The target is an N-acetyltransferase from Sphingosinicella, possibly a single domain of the full protein. The site is a largely helical surface, with a hydrophobic patch bordered by charged side chains and a short loop.

Target sequence: MIADARDAEAAGAIIARAFHDDPVNRWVFGSRPMAPTFTALARHLYLVRGFGHVAGADGATLWLMNARDKDAGLIATLKVAGALGLSAGLGAMRRGLALDAVFSKAHPPQPHAFLFAVGVVPEAQGKGLGGALIRAGLQRVDAAGLPCYLESTKERNLPLYRHFGFQDLPRLEAPRGCPPVWPMWRPARAA

Starting binder, a 63-residue minibinder: MTDAEVLRAFFKFAFRAWYRENVGDDAAAFERDWNTDSPAFRRFRRTMLEGFGIDLNERGELR

On the target, the patch comprises L74, I75, T77, L78, A81, L90, M93 and L97. Around it lie R49, R68, R94, D100 and the loop from D71 to G73. The binder faces this surface with its first and third helices. All structures here are computed, and so is every verdict on whether a replacement strengthens, weakens or preserves binding; nothing is measured.

Each design is made from the current lead and compared with it, beginning with the starting binder. Replacements are always in the binder.

## Design 1: A9→N

A9, in the binder's first helix, only grazes target L97. Replacing it with asparagine brings a large predicted loss, and the model can no longer place the binder reliably. So faint a contact hardly explains this. One possibility is that asparagine, a much poorer helix former than alanine, unsettles the helix.

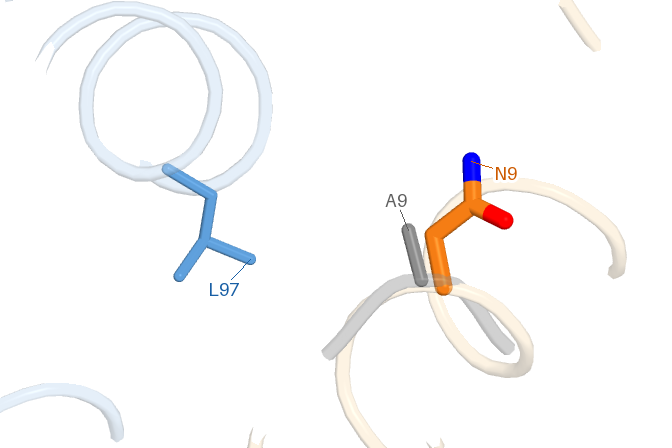
A9→N beside target L97, with the old side chain in gray, the new one in orange and target residues in blue. The close-ups each come from a single predicted structure, whose polar contacts are dashed; only those that persist from model to model count as bonds in the text.

## Design 2: F44→D/F52→Y

Both phenylalanines are in the binder's third helix, F44 against target L74 and F52 against L78. This design is expected to be a far weaker binder, with no dependable docked structure. A charge and a hydroxyl are both costly to bury against leucines, so either replacement could be responsible.

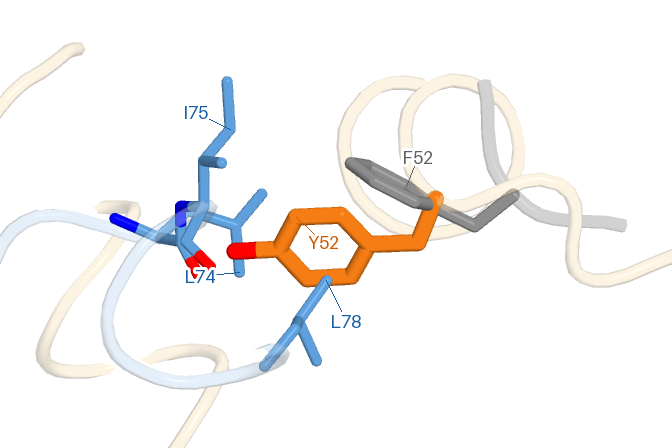
F52→Y laid onto the earlier design's pose, with target L74, I75 and L78.

## Design 3: L7→G/E21→D

In the first helix, binder L7 rests on target L90, while E21 lies against G73 and hydrogen bonds to the backbone of L74. The modelled interface deteriorates sharply, leaving the binder's position uncertain. Glycine removes a hydrophobic side chain and loosens the helix, and aspartate has less reach than glutamate. Their effects cannot be separated here.

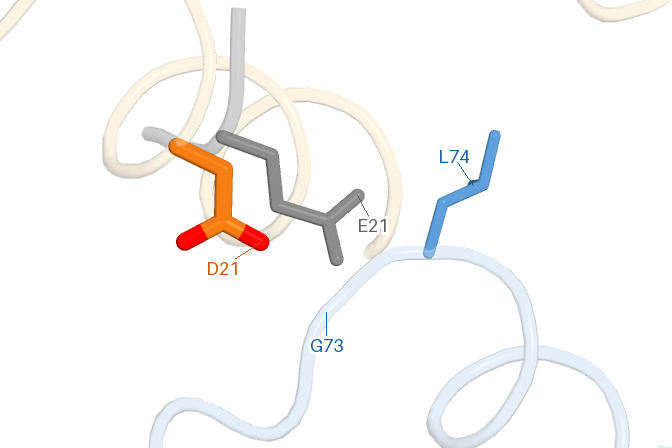
E21→D near target G73 and L74.

## Design 4: F13→Y

Binder F13, midway along the first helix, lies against target T77, L97 and D100. With tyrosine, predicted binding is essentially unchanged, so the starting binder remains the current lead. The ring keeps the same neighbors and its hydroxyl hydrogen bonds to D100. That bond may only repay the cost of taking both groups away from water.

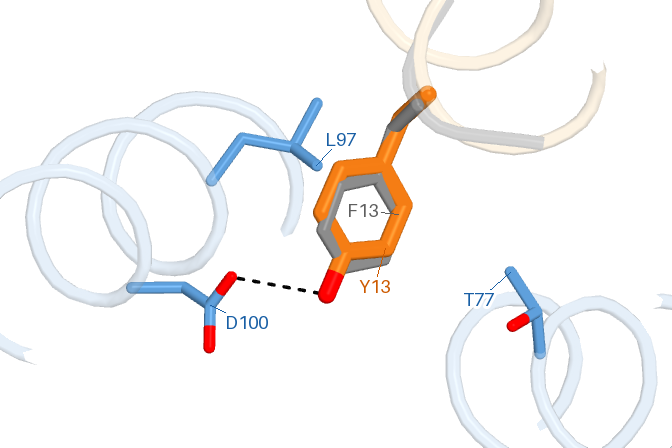
F13→Y among target T77, L97 and D100.

## Design 5: M1→Y/A9→D

M1, at the binder's N-terminus, leans on target R94, and A9 brushes L97. Together the replacements are expected to hurt. Y1 and D9 keep those same contacts, but binder F44 leaves target L74. Like asparagine, aspartate is polar and a poor helix former, which would fit a preference for alanine at position 9. Tyrosine's share is unknown, and the contacts do not explain why this pair fares less badly than A9→N alone.

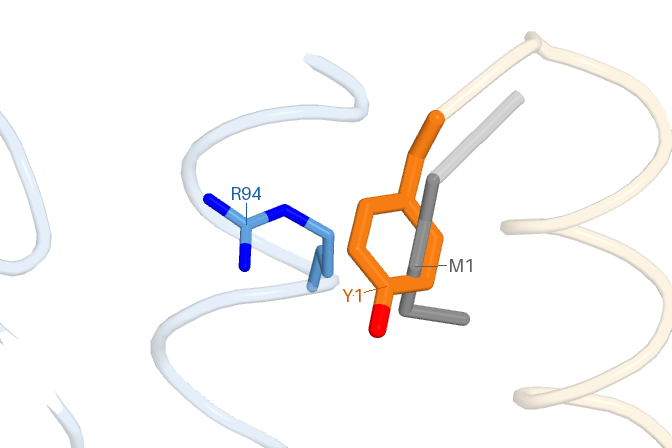
M1→Y next to target R94.

## Design 6: F13→K

The ring of binder F13 spans target T77, L97 and the acidic D100. Lysine here gives a predicted gain, and this design becomes the current lead. K13 stays against T77, gives up L97 and forms a salt bridge with D100. Elsewhere, binder E21 loses its hydrogen bond to target L74, and F44 loses contact with that leucine too.

The likely reason for the gain is that lysine suits a mixed environment, offering a hydrocarbon stem to threonine and a positive tip to aspartate. Charge pairing seems to achieve what tyrosine's neutral hydrogen bond does not.

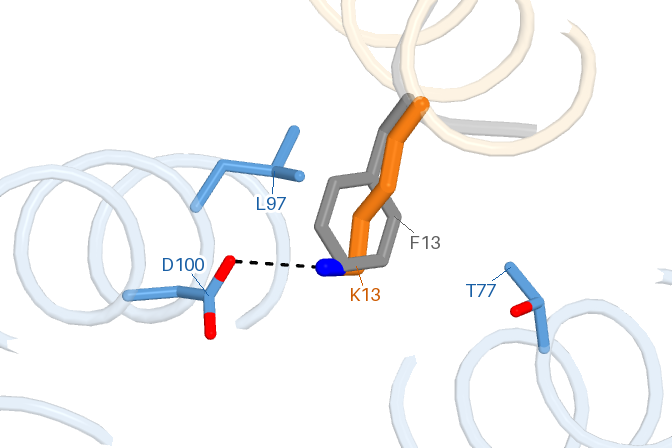
F13→K with target T77, L97 and D100.

## Design 7: A17→L/W18→D

These neighbors in the binder's first helix meet the target where its loop enters a helix, A17 on G73 and W18 on L74. Predicted binding is much weaker, and no trustworthy complex emerges. Leucine may crowd the loop, while aspartate swaps a broad hydrophobic surface for a charge. Either could account for the loss.

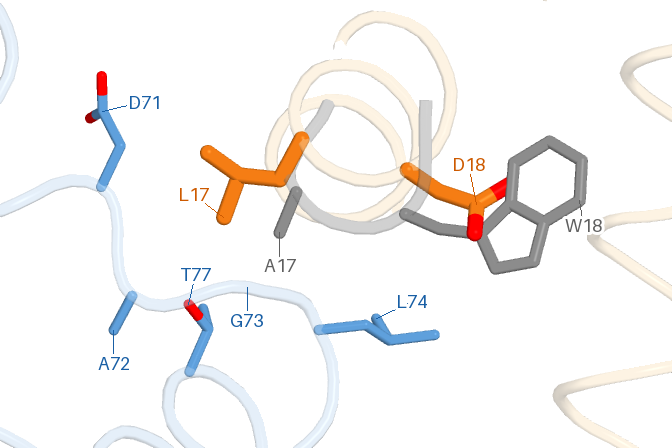
A17→L/W18→D near target D71, A72, G73, L74 and T77.

## Design 8: D3→V/D25→Y

Binder D3 touches target L90 at the start of the first helix, and D25 sits in a loop without a consistent partner. The result is a predicted loss. V3 still touches L90, Y25 finds no lasting contact, and E21 regains its hydrogen bond to target L74. However, binder V6 comes away from target M93, and L7 from L90.

Aspartate often stabilizes the first turn of a helix, so valine may disturb this end despite looking a better match for leucine. The loop replacement could also contribute.

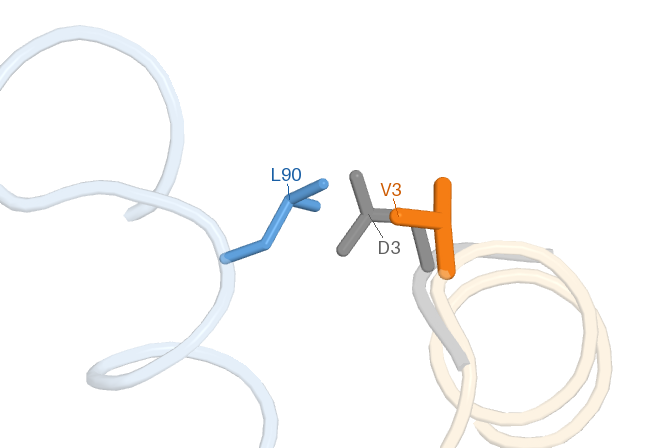
D3→V beside target L90.

## Design 9: V6→E

V6, in the binder's first helix, nestles against target M93 and R94. Glutamate is expected to hurt badly, and the model finds no convincing placement for the binder. Although the nearby arginine might seem to invite an acid, valine probably fills a nonpolar spot formed by methionine and the arginine's stem, where a carboxylate would be poorly hydrated.

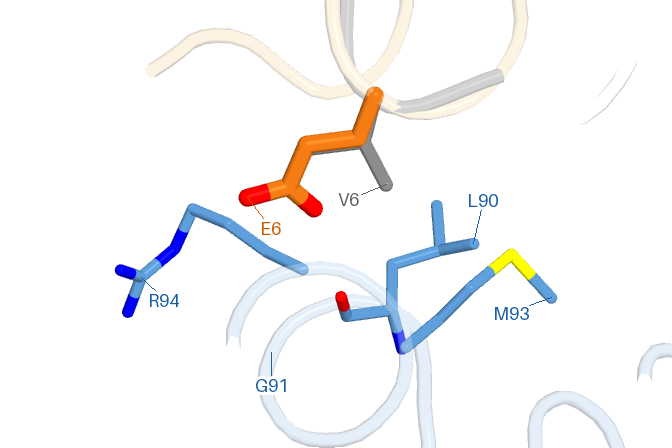
V6→E laid onto the earlier design's pose, with target L90, G91, M93 and R94.

## Design 10: A17→G/F52→I

Binder A17 sits against target G73, and F52 covers L78 from the third helix. The modelled interface deteriorates severely, and the docking becomes unreliable. Both replacements shrink a contacting side chain: glycine loses a methyl group and weakens the helix, while isoleucine lacks the ring's reach and flat face. Neither can be singled out.

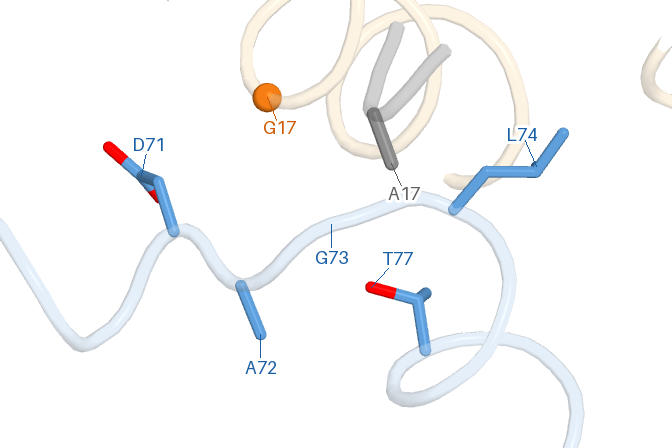
A17→G facing target D71, A72, G73, L74 and T77.

## Design 11: M48→Q

From the third helix, binder M48 bridges target L74 and L78. With glutamine the design is expected to be a much weaker binder, and its position on the target is unresolved. The two side chains are similar in length, so polarity is the likely problem: leucines offer an amide nothing to hydrogen bond with.

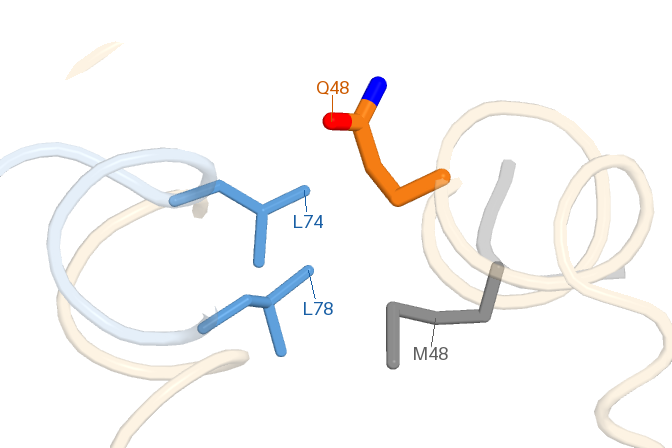
M48→Q laid onto the earlier design's pose, with target L74 and L78.

## Design 12: F10→M/T36→S

Binder F10 reaches from the first helix to target L78, A81 and M93, whereas T36 is a loop residue with no regular target contact. Predicted binding is much stronger, and this design takes over as the current lead, keeping K13.

M10 holds A81 and M93 but gives up L78, and S36 has no regular partner either. Flexible methionine may settle into the patch more comfortably than a rigid ring. The contacts alone do not explain the gain, though, and an indirect effect of S36 cannot be excluded.

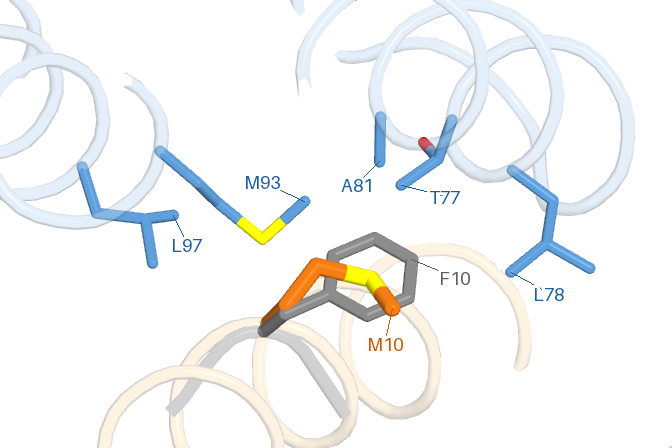
F10→M among target T77, L78, A81, M93 and L97.

## Design 13: A17→L

Binder A17, which lies against target G73, is now replaced on its own. The predicted loss is large. L17 contacts D71 and T77 instead, and binder M10 picks up L78, but K13 loses T77 and W18 loses L74. The bigger side chain apparently wedges its neighbors off the target. This suggests that leucine alone could have accounted for the loss in design 7.

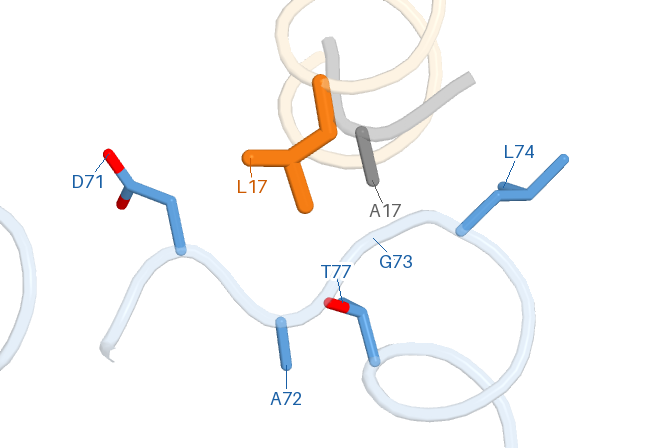
A17→L with target D71, A72, G73, L74 and T77.

## Design 14: M10→S

In the current lead, binder M10 fits against target A81 and M93. Serine is expected to hurt greatly, and no reliable bound arrangement remains. Being short and polar, it probably leaves a gap that methionine and phenylalanine can both fill.

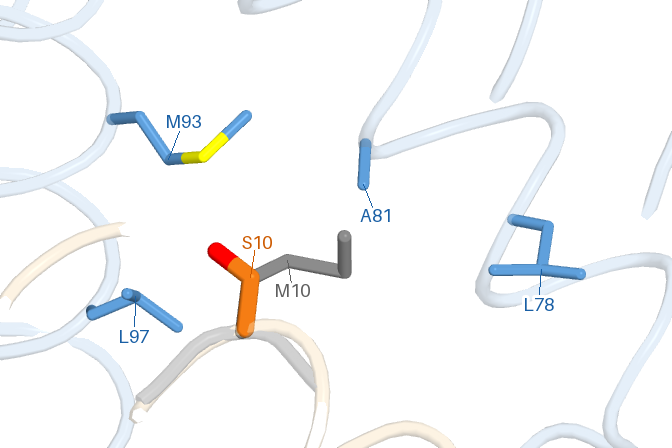
M10→S laid onto the earlier design's pose, with target L78, A81, M93 and L97.

## Design 15: A14→S/E21→K

Both first-helix residues make only light contact, binder A14 with target L74, T77 and L78, and E21 with R49, G73 and L74. The modelled interface deteriorates markedly. S14 keeps the same faint contacts, while K21 has no steady partner. Binder K13 and F44 gain contact with target L97 and L74 respectively, but R20 no longer rests against D71.

Serine brings a hydroxyl into mostly nonpolar surroundings, and lysine may be repelled by target R49. Either or both could matter.

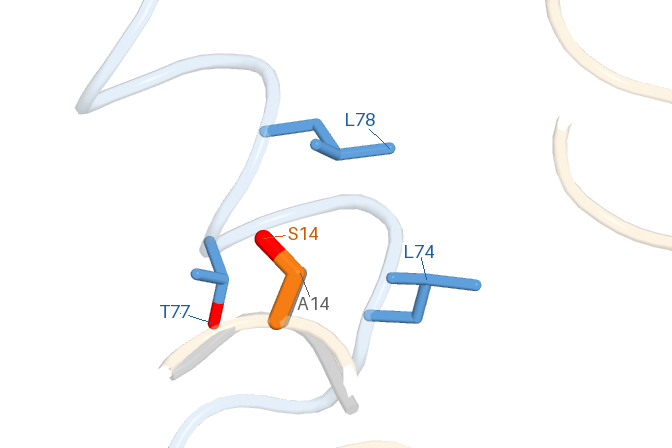
A14→S near target L74, T77 and L78.

## Design 16: M10→D/F52→M

Binder M10 contacts target A81 and M93, and F52 now lies across L74, I75 and L78. This pair is expected to give a far weaker binder, which the model cannot dock with confidence. Given the result with serine, a short, charged residue at position 10 is a plausible cause. Methionine at 52 is not tested alone, so its effect remains open.

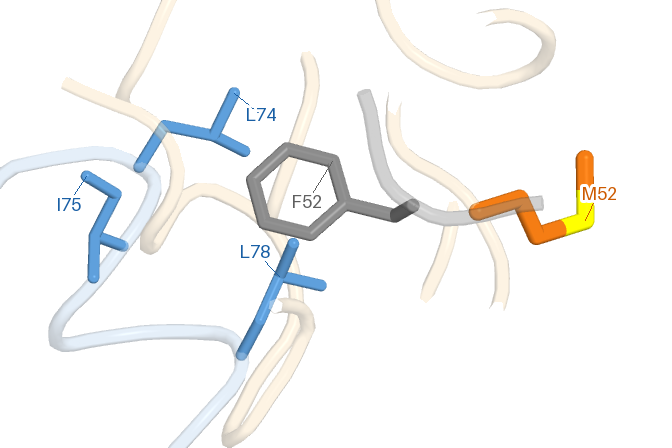
F52→M laid onto the earlier design's pose, with target L74, I75 and L78.

## What the predictions favor

The best design overall is design 12, carrying F10→M/F13→K/T36→S. Its interface is modelled with confidence, and its predicted binding is much stronger than that of the starting binder.

Final sequence: MTDAEVLRAMFKKAFRAWYRENVGDDAAAFERDWNSDSPAFRRFRRTMLEGFGIDLNERGELR

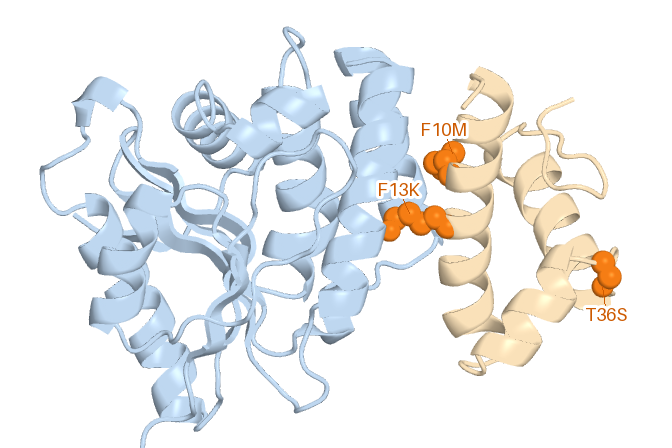
The whole final complex, with the target in pale blue, the binder in pale orange and side chains that differ from the start as orange spheres.

The predictions favor a hydrophobic center on the binder. V6 and L7 cover the target's L90, M93 and R94, M10 meets A81 and M93, and W18, M48 and F52 gather around L74, I75 and L78. Single replacements support nonpolar side chains at 6 and 48 and a sizeable nonpolar one at 10, where methionine, paired with S36, does best. The case for keeping L7, W18 and F52 rests on paired replacements and is less certain.

At the rim, the modelled complex pairs opposite charges: binder K13 with target D100, R20 with D71, and D25 with R68. Only lysine at 13 is supported by a single replacement, and it is preferred over both aromatic residues tried there. Alanine is favored at binder position 17, where the target's loop seems to leave little room, and at 9 despite its faint contact.

What the predictions argue against is polar or charged groups in the hydrophobic center, bulk facing target G73, and probably poor helix formers along the binder's first helix.